Design review of a minibinder against a cyanophycin synthase-like N-terminal domain

A tryptophan on a helix is the landmark of this site on the cyanophycin synthase-like N-terminal domain-containing protein from Coriobacteriales. Beside it runs a helical surface of small and nonpolar residues, bordered by a strand and flanked by aspartates. The binder is a minibinder of 80 residues. All structures here are predicted, and every effect described comes from a model's assessment of the interface, not from measurement.

Target sequence: MAQMIEFKKISVGPQYLTARIHIGDGYPVMTDEDLEATTRIWRLMPQIANHVCVGDGGKTFRDVMGATDVAHLLEHVTVELMARTNLGPDISYGRTRADDSAQRTYIVQLDCPDDVLCVGALSSAAWTLQWAFDGGGEPEPDIEAIVSGLLALVQRVDQDDHGNTPEHPENGQLQESEEPAPNPEDSDTISFDQAKD

Starting binder: MVPVELGGEILYYYFKRFEFKGKRYALMAIILNATEEQAEEEAEELEEELEELAEELEEDEDYLIIIKFVEYDEDDEELQ

Modelled complex:
Amino acid sequence: MAQMIEFKKISVGPQYLTARIHIGDGYPVMTDEDLEATTRIWRLMPQIANHVCVGDGGKTFRDVMGATDVAHLLEHVTVELMARTNLGPDISYGRTRADDSAQRTYIVQLDCPDDVLCVGALSSAAWTLQWAFDGGGEPEPDIEAIVSGLLALVQRVDQDDHGNTPEHPENGQLQESEEPAPNPEDSDTISFDQAKD
Amino acid sequence: MVPVELGGEILYYYFKRFEFKGKRYALMAIILNATEEQAEEEAEELEEELEELAEELEEDEDYLIIIKFVEYDEDDEELQ
Repeated sequence: MAQMIEFKKISVGPQYLTARIHIGDGYPVMTDEDLEATTRIWRLMPQIANHVCVGDGGKTFRDVMGATDVAHLLEHVTVELMARTNLGPDISYGRTRADDSAQRTYIVQLDCPDDVLCVGALSSAAWTLQWAFDGGGEPEPDIEAIVSGLLALVQRVDQDDHGNTPEHPENGQLQESEEPAPNPEDSDTISFDQAKD
Repeated sequence: MVPVELGGEILYYYFKRFEFKGKRYALMAIILNATEEQAEEEAEELEEELEELAEELEEDEDYLIIIKFVEYDEDDEELQ
């Protein structure tokens, strides 16, 4: 099977994750070219129909989901997965636009409260769309299992980042200050423009 | 490595950050149809590939993330 969602570049800034994606040549770029695939997604996550489409002038996704960019569907699936974890703000937004520089290429921008959560949800959404547009079948995405996996992933990475560093000055007798996580955590307060400071 | 069970099959989520020359990178991998040992081996290989790529990248972005899908079964190797 050819890959449907090709991630060309993913960058994280102070507020947003931005993904440049290409829709594989064998797949439709618009949902009206395969409504059964969109229906498979809707049956897994009917709540996406209630999302507000900020990039579409404030319409809900129900109004457009029958004939919109597949990249736009990807955005809403990603936002729904993030919402079900209850880790981010009550309302999180995305927006999608065509990339003028290439055919079948789109820019998906997502509010990014946590890089692990946001990219985990985005990659899981891409896998889910792949399943839907390949005609469904097994393994069928289990949305609750995916959400639980995203929660576990965020917690695992948080434990690696925080559990390795004592809060007191130096080693409280454990050596976690030597862990290979040289990065600051990626909270909303993290500086993404370190070279500018 | 986080297992996600889907109808008797398991996929693995893997996320790892690193820095190289003052810029941040991360790998997000979804690994399908693998044992836990195979998924760990694949994650190590992907990390090595990303580190080599980071040495060659000329991007201006401060934080780049790479998503990889890997499947160990012949019936759908095009998922990665």

The starting binder, which is the first reference, lays a sheet across the target's helices. Its L6, L11 and L32 gather around the target's tryptophan, W127, while its Y13, F15 and M28 cover the adjoining helical surface. Binder Y63 and I65 form backbone hydrogen bonds with target V12 and I10, pairing strand with strand.

The first mutant combines V2E, E5M and R17L, and is expected to be a much weaker binder. In the reference, binder V2 rests on target G149, A152 and L153, binder E5 grazes the surface, and binder R17 forms salt bridges with target D115 and D161. The mutant cannot be placed reliably, so its contacts are unknown. Leucine cannot pair with aspartates, which makes R17L a plausible but unproven cause.

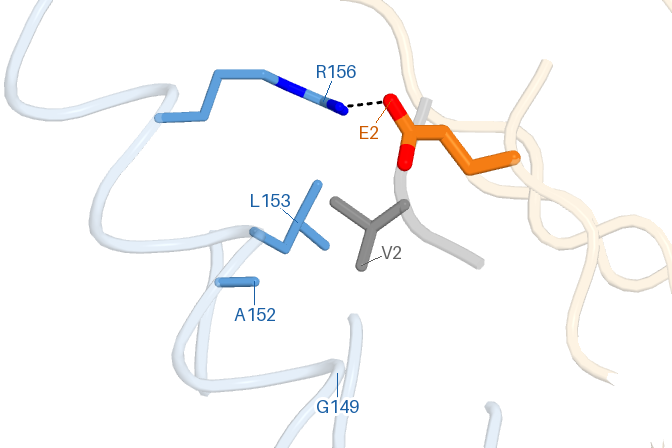
V2E beside target G149, A152, L153 and R156, with the old side chain gray, the new one orange and target residues blue. In every panel, a dashed line is a polar contact in that particular model; the text counts only contacts that most of the models share.

Together, L6I, Y13K and R17Y are computed to be highly unfavorable. Binder L6 originally lies against target W127, P141 and D142, and binder Y13 hydrogen-bonds to target S124 while covering G149, L150 and L153. Again no dependable binding mode emerges. Lysine would bring a charge onto a nonpolar patch and tyrosine would give up the arginine's salt bridges, so either could be costly.

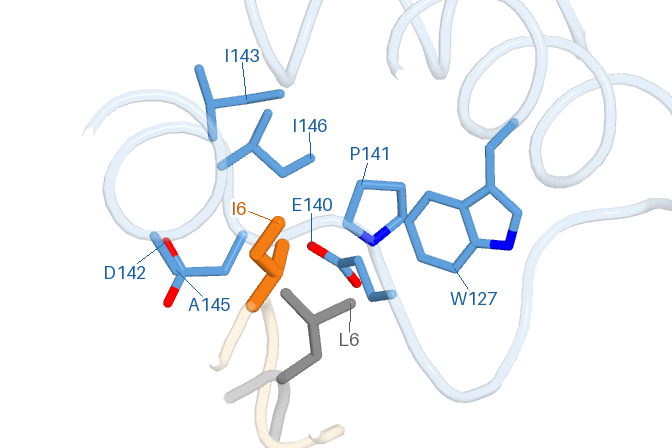
L6I, overlaid on the reference pose, near target W127, P141, D142 and I146.

A mutant with E9K, L32I and E61D outperforms the reference in silico. Binder residue 9 stays against target P139, and binder I32 only brushes W127 where leucine lay against it. Binder D61 keeps the salt bridge to target K9 and adds a hydrogen bond to target S11. That bond may help, as may the added positive charge facing an acidic target, but the effects are not separated. All three edits enter the reference.

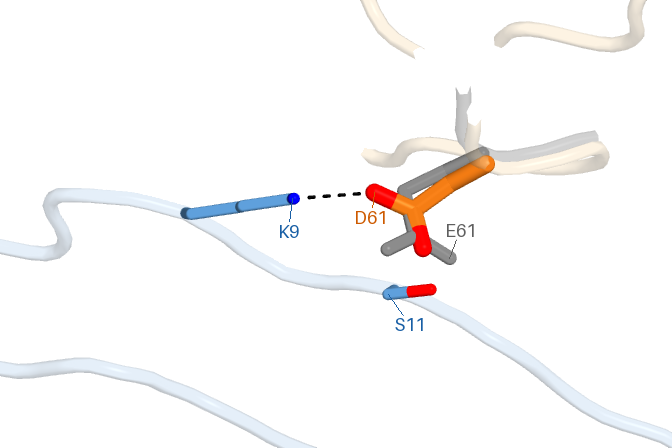
E61D with target K9 and S11.

On its own, E5K is expected to help. The glutamate skims target A145, and the lysine skims both A145 and D142. With so little contact, the likeliest explanation is electrostatic: a positive side chain replaces a negative one near a target aspartate, although no salt bridge appears. E5K is carried forward.

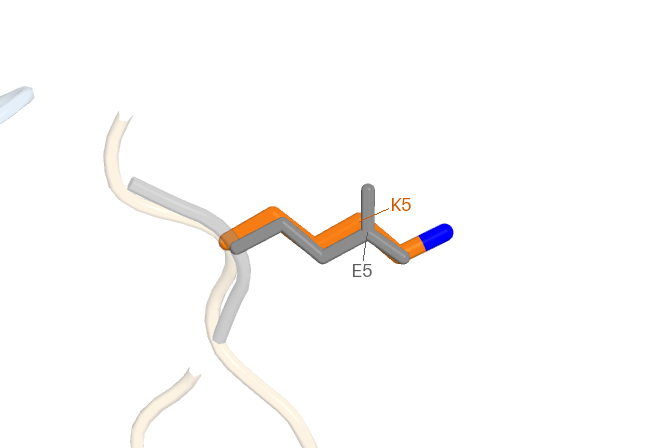
E5K, with no target residue near enough to be drawn.

The combination of L6N, F15E and R17K underperforms by a wide margin in silico. Binder N6 stays on target W127 and gains hydrogen bonds to the backbone of E140 and D142. However, binder F15 covers target V116, V119 and V157, whereas glutamate hardly reaches V157, and binder K17 pairs with target D115 but not D161. The new hydrogen bonds apparently cannot offset the uncovered valines and reduced charge pairing.

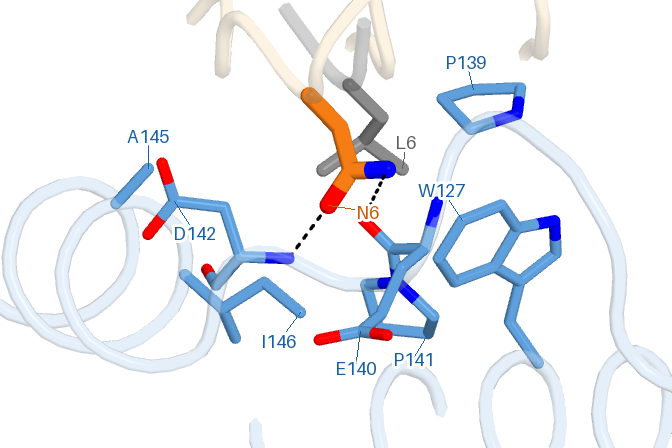
L6N among target W127, E140, P141 and D142.

Making Y13A, I30M and F69L at once is expected to hurt greatly. Binder A13 retains target L153 but loses L150 and the hydrogen bond to S124. Binder M30 extends from target S123 to S124, while binder L69 only grazes target Q3 and W127, giving up the phenylalanine's seat on S123 and W127. Removing the aromatic rings probably leaves the interface underfilled.

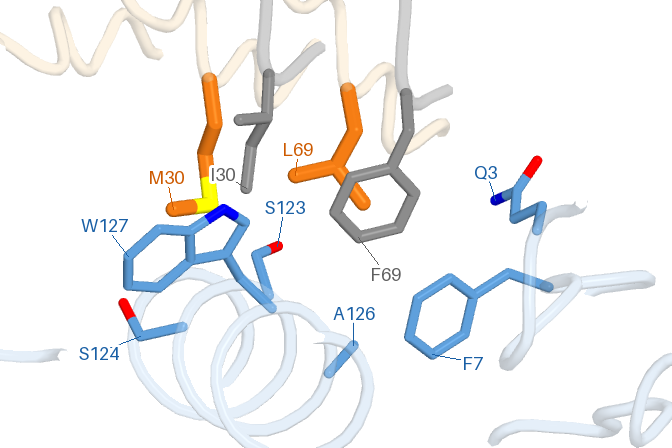
F69L and I30M near target Q3, F7, S123, S124 and W127.

With V4Q, L6W and G8L, the design is expected to be a far weaker binder. Binder Q4 keeps the valine's contacts with target A145 and I146, and binder L8, like glycine, scarcely meets target P139. Binder W6 remains on target W127 and I146, leaves D142 and hydrogen-bonds to the backbone of E140. The binder shifts and its D61 loses the hydrogen bond to target S11, suggesting that the added bulk does not fit the original arrangement.

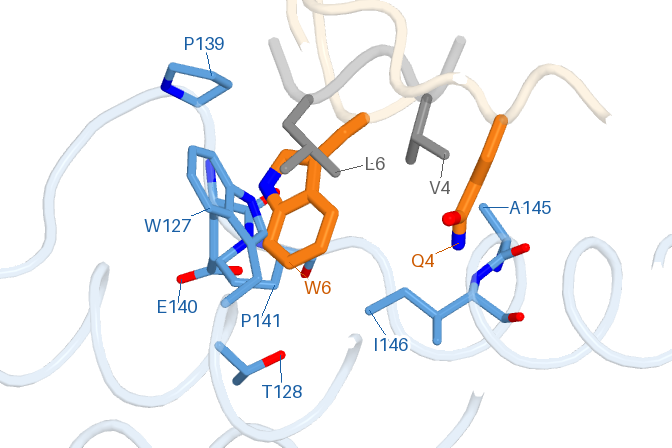
L6W and V4Q with target W127, E140, P141, A145 and I146.

The single edit A29I is computed to be neutral and is not kept. Neither side chain makes lasting contact with the target. Side chains alternate sides along a strand, so this one, between the binder's interface residues M28 and I30, probably points away.

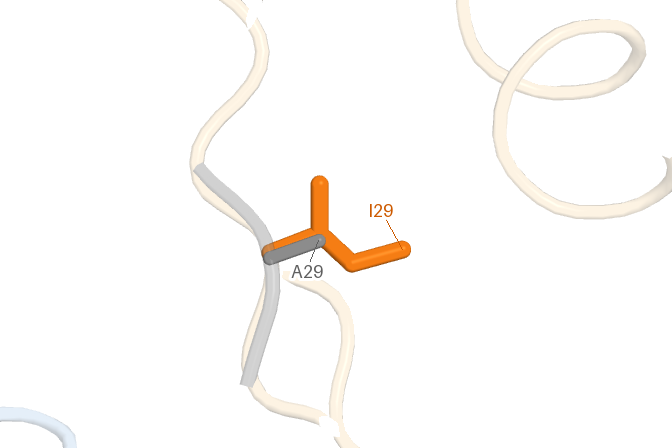
A29I, with no target residue within drawing range.

G8E, L11G and Y13F are jointly computed to be very unfavorable. Binder E8 settles against target P139, but binder G11 loses the leucine's contact with W127. Binder F13 still covers target L150 and L153, yet lacks the hydroxyl that bonds to S124, and the binder moves. The missing hydroxyl may matter, though a flexible glycine within a strand could also account for the result.

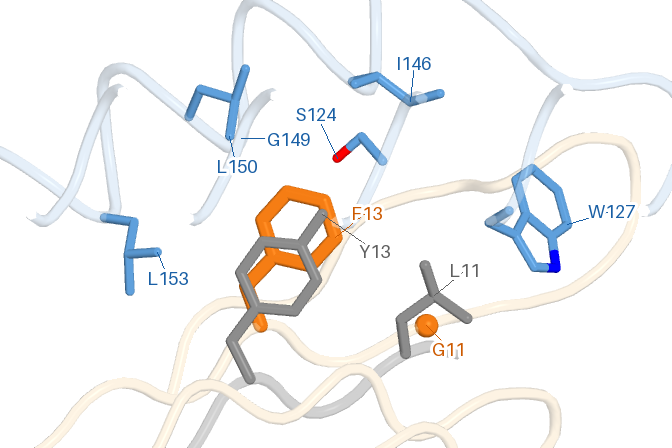
Y13F and L11G near target S124, W127, L150 and L153.

The mutant carrying I30L, L79I and Q80N is expected to be a stronger binder. Binder L30 keeps the isoleucine's contact with target S123 and also reaches W127, perhaps because leucine branches farther from the backbone. Binder residues 79 and 80 lie in the tail, without a stable target contact before or after. I30L is therefore the likeliest contributor, though it is not tested alone. All three edits join the reference.

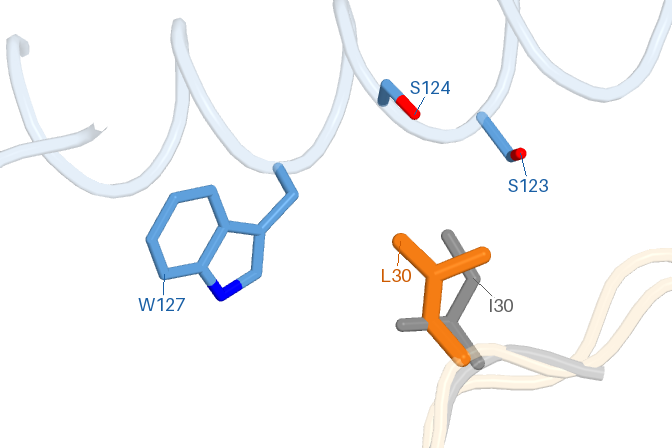
I30L beside target S123, S124 and W127.

Combining M28F, L53E and E71T gives a mutant that underperforms in silico. Binder M28 lies over target V119, G120 and L153, and phenylalanine keeps these and adds S123. The other edited positions do not engage the target. A rigid ring may fit this spot less well than flexible methionine, although losing a leucine from the binder's helix could also disturb its fold.

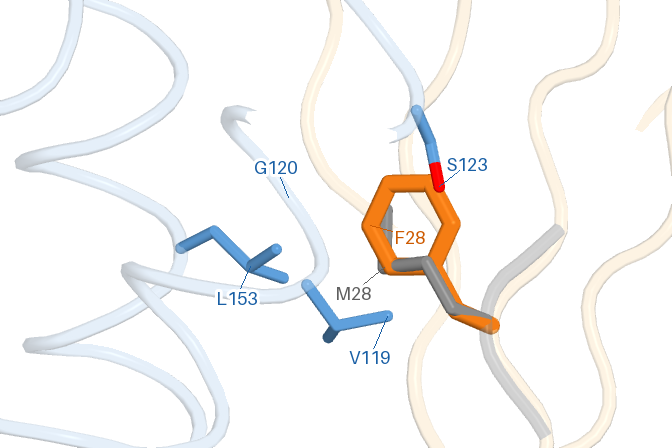
M28F with target V119, G120, S123 and L153.

Y13A, F15V and D61N together are expected to hurt severely. Binder A13 makes only glancing contact with target L153, and binder V15 holds V157 but releases V116 and V119. Binder N61 hydrogen-bonds to target S11 but has no salt bridge to target K9. The binder shifts, and its V2 leaves its usual patch for target R156. As in earlier mutants, stripping aromatic side chains from the second strand seems to undermine the fit.

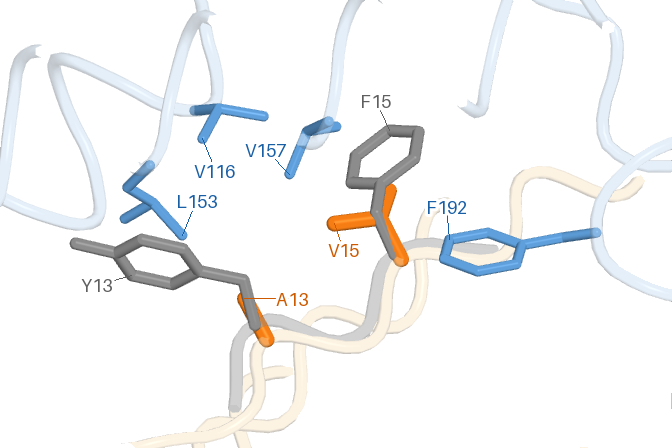
F15V and Y13A near target V116, L153 and V157, with the reference binder overlaid on the mutant's pose.

Tested alone, M28F is computed to be unfavorable. The ring again adds target S123, but the binder is displaced, so that its V4 loses target I146 and its L30 loses S123. This edit is thus enough to cause a setback, plausibly because the ring gains its contact at the expense of the wider fit.

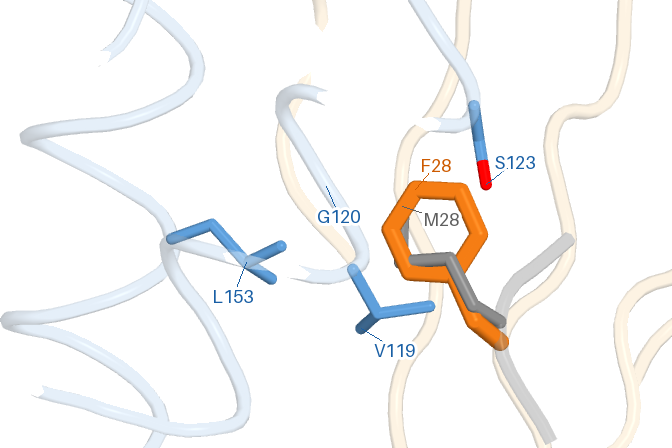
M28F as a single edit, among target V119, G120, S123 and L153.

L11M performs about level with the reference in silico and is not adopted. The leucine only brushes target W127, and the methionine instead brushes I146. The pose changes and binder F15 gains target L153, with no net benefit. In this reference, binder position 11 appears peripheral enough to accept either nonpolar chain.

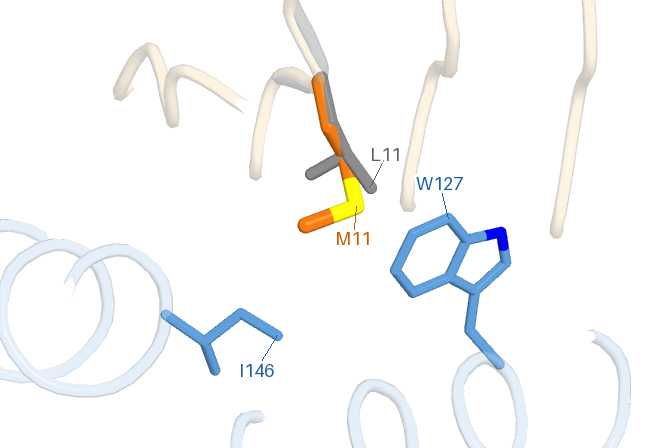
L11M near target W127 and I146.

Next, L57I is expected to make little difference, and the reference stands. This binder loop position has no persistent target contact with either residue, consistent with a conservative swap outside the interface.

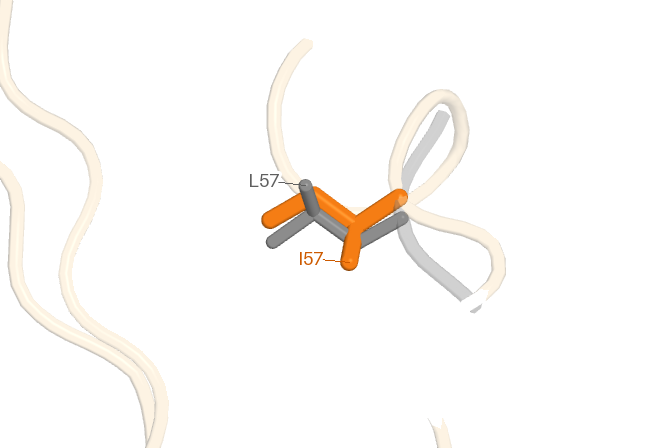
L57I, with no target residue close enough to show.

A mutant with E19T, M28F and E42I is expected to be a weaker binder. Binder positions 19 and 42 stay clear of steady target contact, while binder F28 once more adds target S123 to the methionine's partners. The result matches M28F alone, with no sign that the accompanying edits compensate.

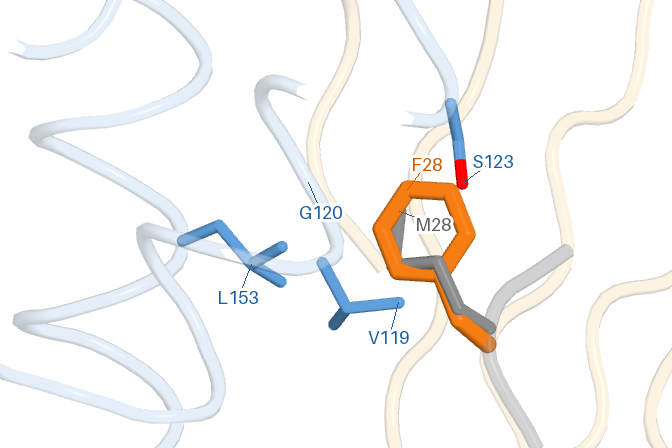
M28F in this combination, beside target V119, G120, S123 and L153.

By itself, L30F underperforms in silico. Phenylalanine keeps target S123 and W127 and extends to S124, and the binder changes position. Because target S124 is also the hydrogen-bond partner of binder Y13, the ring may be crowding an occupied space. The earlier methionine at this position also reaches S124, though other edits obscure its effect.

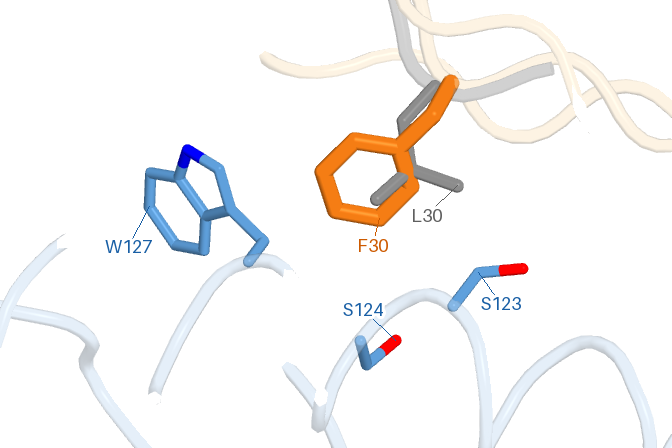
L30F with target S123, S124 and W127.

The edit V2Q is computed to be roughly neutral and is not retained. Glutamine stays on target G149 and A152 but lets go of L153. This position at the start of the binder's first strand seems exposed enough to tolerate an uncharged polar side chain.

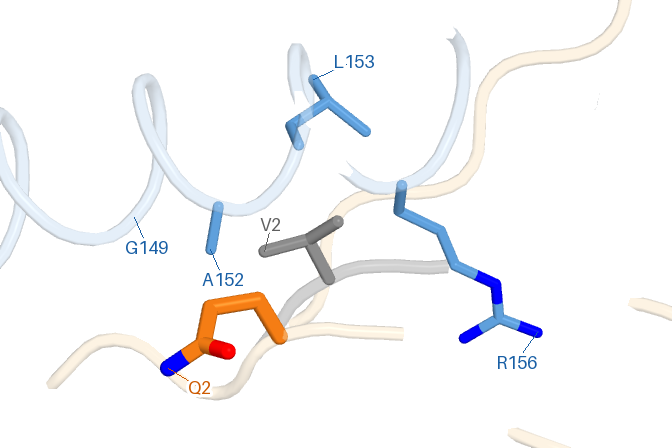
V2Q near target G149, A152, L153 and R156.

The best design overall carries E5K, E9K, I30L, L32I, E61D, L79I and Q80N. It is expected to be a much stronger binder than the start, and its interface is predicted with confidence.

Final binder: MVPVKLGGKILYYYFKRFEFKGKRYALMALIINATEEQAEEEAEELEEELEELAEELEEDDDYLIIIKFVEYDEDDEEIN

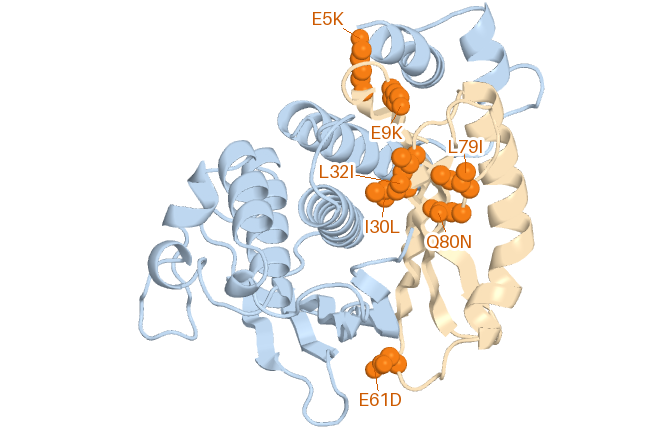
The whole final complex, with the target pale blue, the binder pale orange and side chains that differ from the start as orange spheres.

The predictions favor a sheet that pairs with the target's strand through binder Y63 and I65, with I67 and F69 continuing the nonpolar surface toward target F7 and S123. Over the helices, they favor a binder tyrosine at 13 for target S124, L150 and L153, a phenylalanine at 15 for the target's valines, and an arginine at 17 for target D115 and D161, although that evidence comes from combined edits. Single edits support lysine over glutamate at binder position 5, and methionine at 28 and leucine at 30 over phenylalanine. The best design also keeps aliphatic side chains at 6 and 32 against target W127, and an aspartate at 61 opposite target K9. The changes to avoid, on these predictions, are phenylalanine at binder positions 28 or 30, combinations that shrink or charge 13 and 15 or replace R17, and added bulk across positions 4 to 8.